Target, the 16S rRNA processing protein RimM from a Bacteroidales bacterium: MKVLKSWGASGEVVLSRPDEDPEDWKNQEPAFIEFDGLPVPFFFESVQEKGNRCIVKFEDIDTLAEAEELVGREVTFQNEEEESEDTLVGLQVRDSRTRRLVGEIVDFSDYGGNIVLTVETADGQEILLPFHEELVVNVHDEIITLDIPAGLN

Starting binder, a 63-residue minibinder: PSKLEVLEVMFIFLNRWREARRRGDKEEIEYNRRILKSLIKYFKRLPPFYRMQAIRVKREVFN

A model of the two together, with the target as the first chain:
Amino acid sequence: MKVLKSWGASGEVVLSRPDEDPEDWKNQEPAFIEFDGLPVPFFFESVQEKGNRCIVKFEDIDTLAEAEELVGREVTFQNEEEESEDTLVGLQVRDSRTRRLVGEIVDFSDYGGNIVLTVETADGQEILLPFHEELVVNVHDEIITLDIPAGLN
Amino acid sequence: PSKLEVLEVMFIFLNRWREARRRGDKEEIEYNRRILKSLIKYFKRLPPFYRMQAIRVKREVFN
């Protein structure tokens, strides 16, 4: 599906072929628009069917110039991929200070607001890392890079 | 795409914004900033881990 052109001066765009049921956007599912081959999420404000096309208003796309930036880009919807899995389990942990891989997250626990990761090292040991969201330095290629306090690695 | 894949995308554009800022490339700064706005909005609607990442990126880029 592609953004075909702008519509009006208020940020609407014409999509080439939407999902068959515009009622699906009522579930607050984002559309993903490609920028440099990477999926960037946008939320719908409104959708109006016009034959085999839709006129769409995306949130925060409010001017002709903003709508024109979207023209020609690929658009996809991801309605069925919400599988129940812990979002951190399976990531490799890298220590930002040493730049070494520590191991794979195999579990996490919340002890009264104190999140602890269970990380399995390459030699099969399990270590416990205290976790706070502010420790995250980067996420890339299923590696989470953490600013790990000295003495815990 | 999964939430983790979109999180990786946010960090990619954040790093591109940082590089553009170091170079003084005003067009690239604004381009990446607009994309980050959409990504921040997406993550702000998610559970605390993702939402905190959006808050931190917003503070750095839109402070």

The binder's first two helices lie against a hydrophobic stretch of the target, F32 to F43, bordered by acidic D36, E59 and D60. Helix 1 also reaches target N138 to D141, while helix 3 sits beside target E133 to V136.

All structures and binding effects here are computed, not measured. Each trial is compared with the working design, the best so far.

## Trial 1: V9M

What does V9M do to binding?

Prediction: A large decline.

Binder V9, in helix 1, rests against target L38 and P39. Methionine also reaches target V40, but binder V6 loses target F32. The longer side chain may crowd a spot that valine already fills. Valine stays.

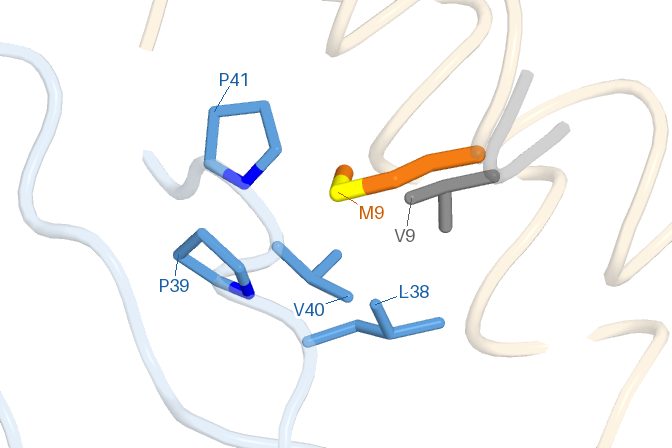
V9M beside target L38, P39, V40 and P41, with the old side chain gray, the new one orange and target residues blue. Here and below, any dashes link polar atoms that lie close in one sampled model; the text counts only contacts that most of the models share.

## Trial 2: S38V

Does S38V tend to improve or spoil binding?

Prediction: It seems to do neither.

In helix 2, serine touches target F42, and valine adds target V40. This small hydrophobic gain apparently counts for little, so serine remains.

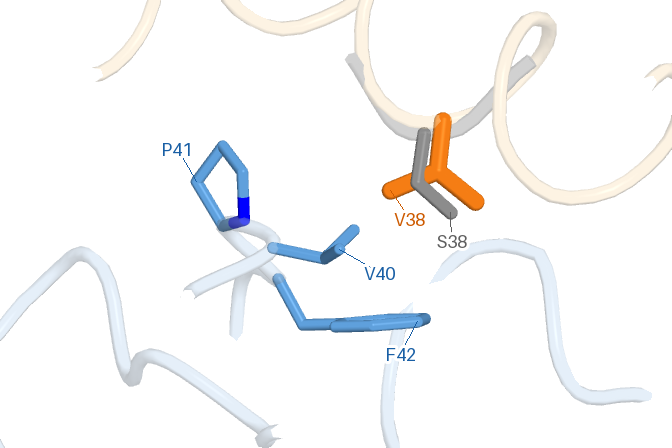
S38V with target V40, P41 and F42.

## Trial 3: K44L

Does K44L strengthen or weaken the complex?

Prediction: Neither, to any clear degree.

Neither side chain makes lasting contact with the target from this helix 2 position, which probably explains the indifference. Lysine stays.

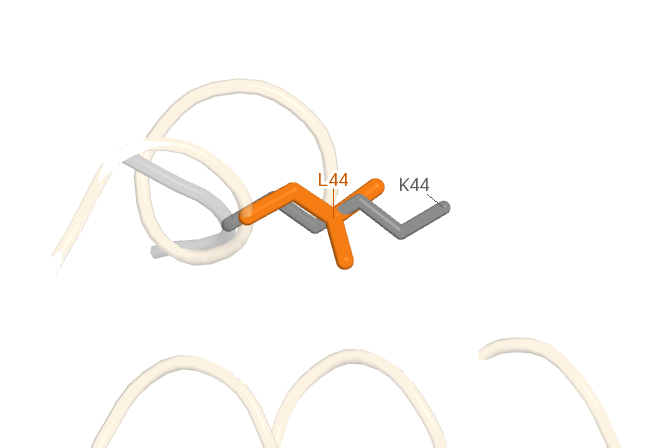
K44L, with no target residue near enough to draw.

## Trial 4: E8F

How does E8F affect binding?

Prediction: Decline.

Binder E8, in helix 1, lies against target V139 and H140 and hydrogen-bonds to H140 and the D141 backbone. Phenylalanine instead settles among hydrophobic target residues, including L88, L91 and F131. The pose shifts, and binder L7 and F11 lose target V139. The new packing seems a poor trade for the old arrangement, and the mutation is dropped.

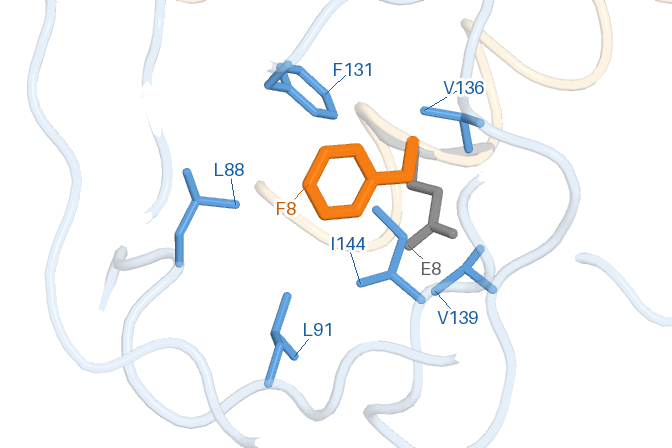
E8F among target L88, L91, F131 and V139, with the old binder laid onto the new pose.

## Trial 5: M52H

Is M52H likely to help or hurt binding?

Prediction: Apparently neither.

Methionine and histidine both lean on target E133 from helix 3. Histidine, usually uncharged, adds no new interaction and is not adopted.

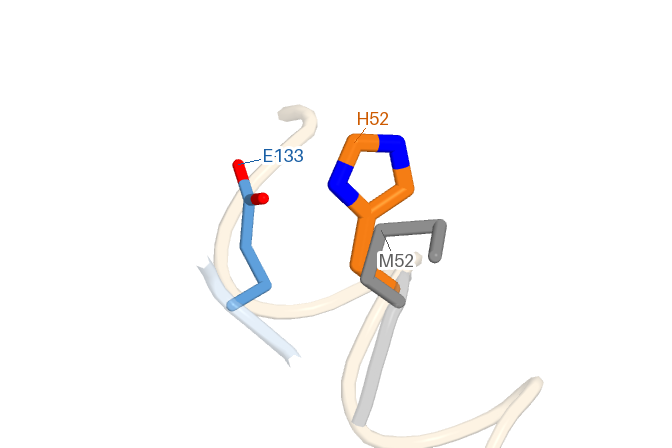
M52H next to target E133.

## Trial 6: Q53L

Is the complex stronger or weaker with Q53L?

Prediction: Stronger.

In helix 3, glutamine hydrogen-bonds to the backbone of target E133 and touches target V136. Leucine gives these up and packs against E133, while binder N15 gains a hydrogen bond to target N138. Leucine favors helices and may seat the binder better, though the contacts leave the cause uncertain. Q53L joins the working design.

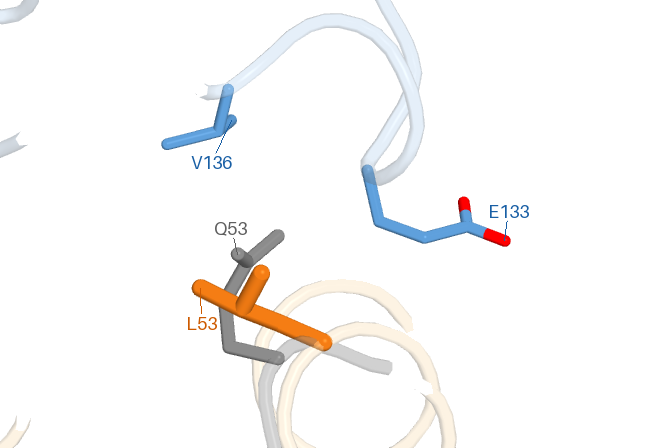
Q53L with target E133 and V136.

## Trial 7: M52K

What is the effect of M52K on binding?

Prediction: Improvement.

Lysine rests on target E133 just as methionine does, and elsewhere binder K37 gains a salt bridge to target D60. No salt bridge appears at position 52, but a full positive charge near acidic E133 could offer an attraction that histidine does not. M52K is carried forward.

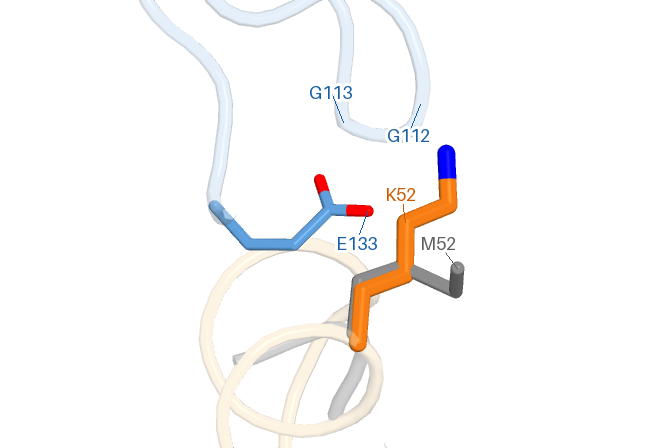
M52K near target G112, G113 and E133.

## Trial 8: E8R, V9M, L39V, Y42W

Do E8R, V9M, L39V and Y42W together improve or spoil binding?

Prediction: They spoil it badly.

In helix 1, R8 trades target H140 for a salt bridge with target E142, and M9 moves from target L38 toward V40 and P41. In helix 2, V39 keeps target P41, and W42 adds target F32. Binder V6 loses both F32 and P41. V9M, harmful alone, is a suspect, but the others may contribute. None is kept.

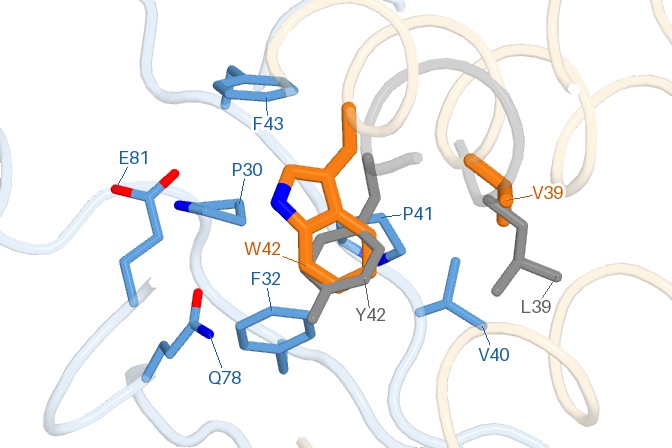
Y42W and L39V with target P30, F32, P41 and F43.

## Trial 9: L4N, N15Y, R45M, R56W

Do L4N, N15Y, R45M and R56W strengthen or weaken the complex?

Prediction: They weaken it greatly.

The original residues span all three helices. L4 touches target L91, N15 hydrogen-bonds to target N138, R45 lies on target F43, and R56 hydrogen-bonds to the target backbone at E133 and V136. The variant has no reliable modelled pose, so its contacts cannot tell us which change matters. The set is discarded.

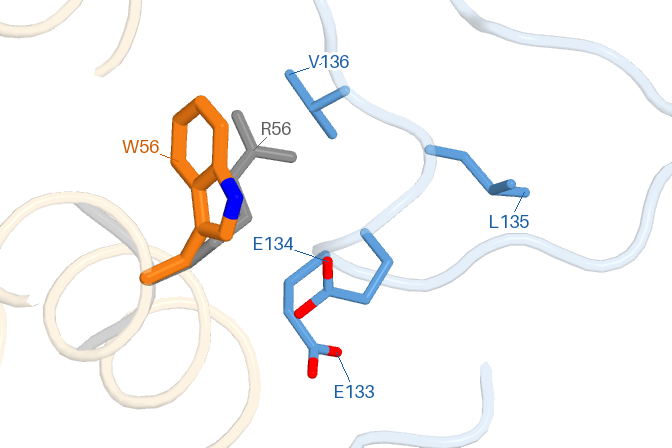
R56W near target E133 to V136, with the variant laid onto the earlier design's pose.

## Trial 10: R16E

What verdict describes binding after R16E?

Prediction: Weaker.

Binder R16, in helix 1, forms a salt bridge with target D36. Glutamate makes no lasting contact, as we might expect when one acid faces another. Arginine stays.

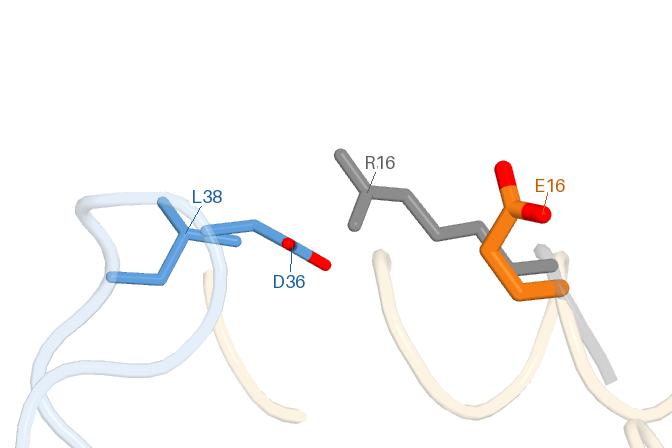
R16E with target D36 and L38.

## Trial 11: E8K

Does E8K tend to help or harm binding?

Prediction: It tends to harm it.

Lysine forms a salt bridge with target E142 and hydrogen-bonds to the target D141 backbone, but leaves target V139 and H140. As with phenylalanine, new contacts seem unable to replace glutamate's fit, even with acidic neighbors to attract the lysine. E8 is retained.

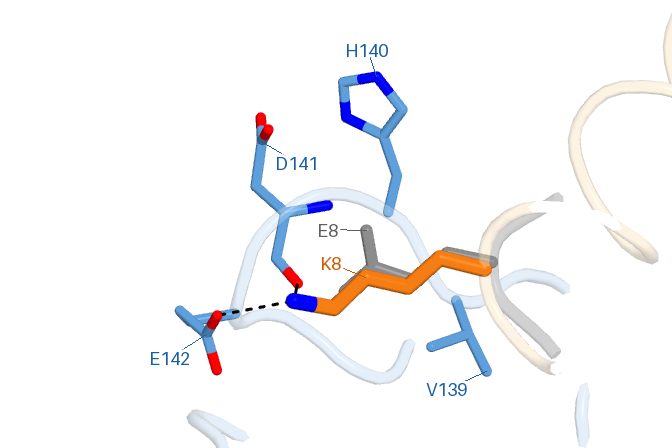
E8K beside target V139, H140, D141 and E142.

## Trial 12: F13R, S38R, P47V, F49L

Do F13R, S38R, P47V and F49L tighten or loosen the complex?

Prediction: They tighten it.

In helix 1, R13 gives up phenylalanine's contact with target L38, hydrogen-bonds to the target F35 backbone and takes over the salt bridge to target D36 from binder R16. R38 stretches across target V40, F42 and I61 to hydrogen-bond with the backbone of E59 and D60. Arginine can pack with its stem and bond with its tip, a reach that serine and valine lack.

In the loop after helix 2, V47 touches target D86, where proline had no stable partner. L49 leaves phenylalanine's site at target F131, E133 and V136 for D86, T87, L88 and F108, and its backbone hydrogen-bonds to D86. All four mutations enter the working design, with no way to credit just one.

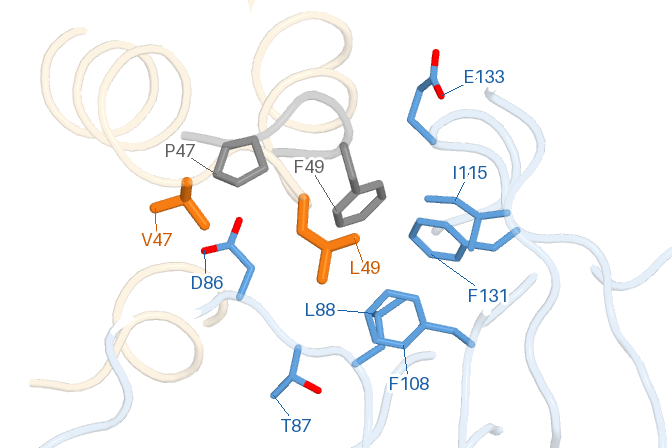
F49L and P47V with target D86, T87, L88 and F108.

## Trial 13: K3R

Briefly, what does K3R do to binding?

Prediction: Little or nothing.

Both side chains form a salt bridge from helix 1 to target D86, and the hydrogen bond to the target backbone moves from S84 to E83. Binder L49 loses its bond to D86, at no clear net cost. Either positive residue seems to serve, and lysine stays.

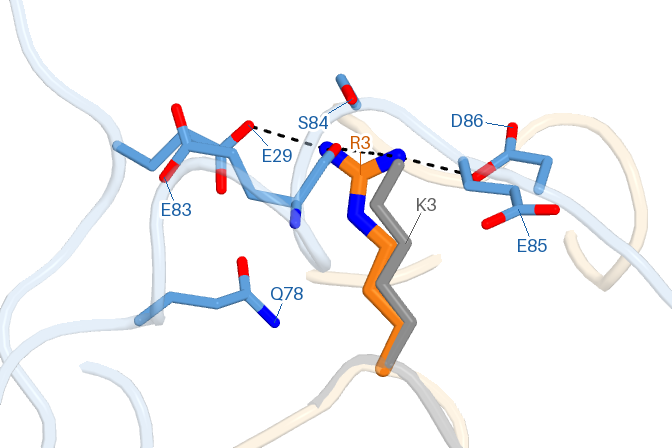
K3R with target E83, S84 and D86.

## Trial 14: R18L, Y31M, Y50I, R56F

Do R18L, Y31M, Y50I and R56F improve or spoil binding?

Prediction: They spoil it severely.

Binder R18 only grazes target V137, so leucine has little to lose. In helix 2, M31 loses tyrosine's contact with target F35 and its hydrogen bond to target D36. I50 in the loop and F56 in helix 3 still pack, but lose hydrogen bonds to the target backbone at T87, and at E133 and V136, respectively. Removing these polar groups together plausibly explains the drop. The working design stands.

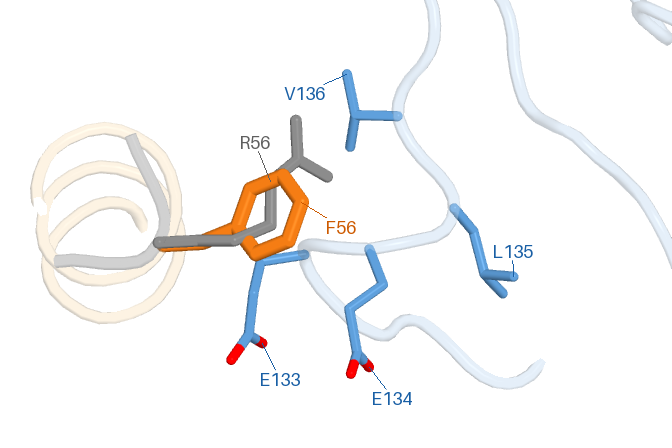
R56F beside target E133 to V136.

## Trial 15: L7R

Does L7R strengthen or weaken the complex?

Prediction: It weakens it.

Leucine, in helix 1, sits against target V139. Arginine instead touches target T87 and L91 and hydrogen-bonds to the backbone of T87 and V89. Meanwhile binder E8 loses target V139, H140 and D141, a disruption that may outweigh the new bonds. Leucine stays.

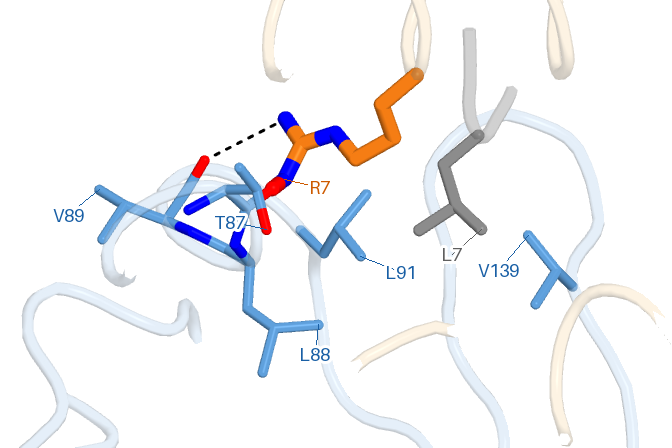
L7R with target T87, V89, L91 and V139.

## Trial 16: L7W, F11Q, R38S, R45T

In short, how do L7W, F11Q, R38S and R45T affect binding?

Prediction: A steep decline.

W7 keeps target V139, but Q11, also in helix 1, loses phenylalanine's packing on target V136, N138 and V139. In helix 2, S38 cannot reach the target E59 and D60 backbone, and T45 only brushes target F43 and loses the salt bridge to E59. Binder E8 also loses its hydrogen bonds to the target backbone. The losses probably add up, though their shares are unknown. None of these mutations is adopted.

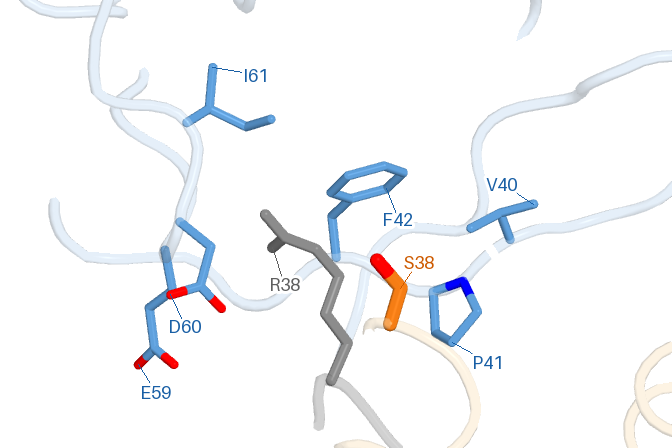
R38S with target V40, F42, E59, D60 and I61.

## Trial 17: K41R

Is K41R likely to improve or spoil binding?

Prediction: It appears to do neither.

From helix 2, both residues lie on target F43 and form salt bridges with target E59 and D60. A long, positive side chain seems sufficient, and lysine remains.

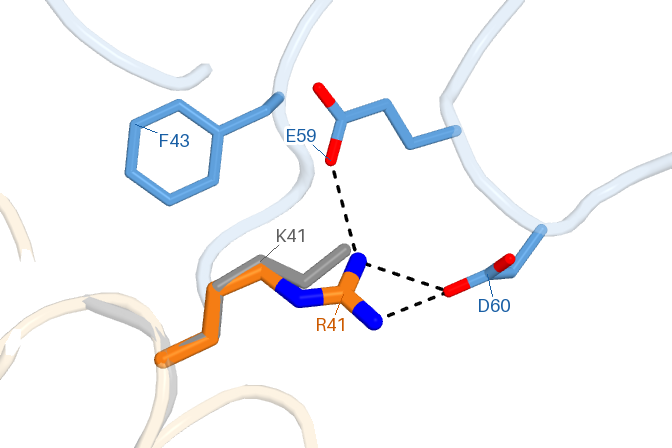
K41R with target F43, E59 and D60.

## What this target wants

The best design, from trial 12: PSKLEVLEVMFIRLNRWREARRRGDKEEIEYNRRILKRLIKYFKRLVPLYRKLAIRVKREVFN

It carries F13R, S38R, P47V, F49L, M52K and Q53L. Its interface is modelled with confidence, and it is predicted to bind far better than the starting design.

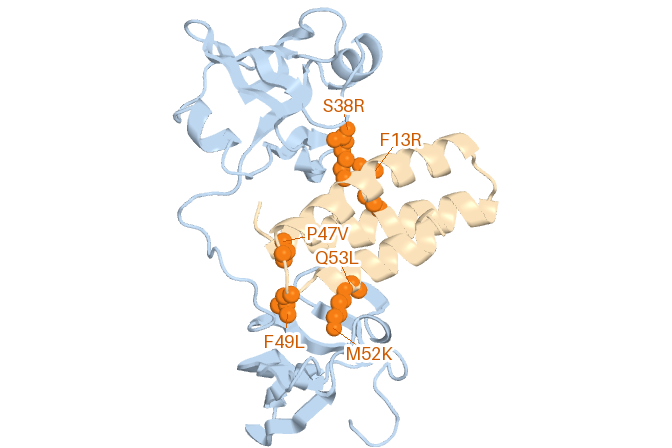
The final complex, with the target pale blue, the binder pale orange and side chains that differ from the start as orange spheres.

The predictions favor snug hydrophobic packing in helix 1: binder V9 against target L38 and P39, and binder L7 and F11 against target V139. Beside them, binder E8 fares better than phenylalanine or lysine.

Around that packing, they favor positive side chains facing the target's acids: binder position 3 at D86, 13 or 16 at D36, 41 and 45 at E59, and 52 near E133. Lysine and arginine look interchangeable at 3 and 41, and leucine is preferred to glutamine at 53. Binder R38, Y31, Y50 and R56 combine packing with hydrogen bonds, and V47 and L49 meet the target loop around D86, although these were changed to or from their final identities only in groups.

The predictions argue against methionine at binder position 9, arginine at 7, an acid facing target D36, and stripping several hydrogen-bonding side chains at once. Extra contacts are no guarantee of better predicted binding, especially when a neighboring residue loses its hold.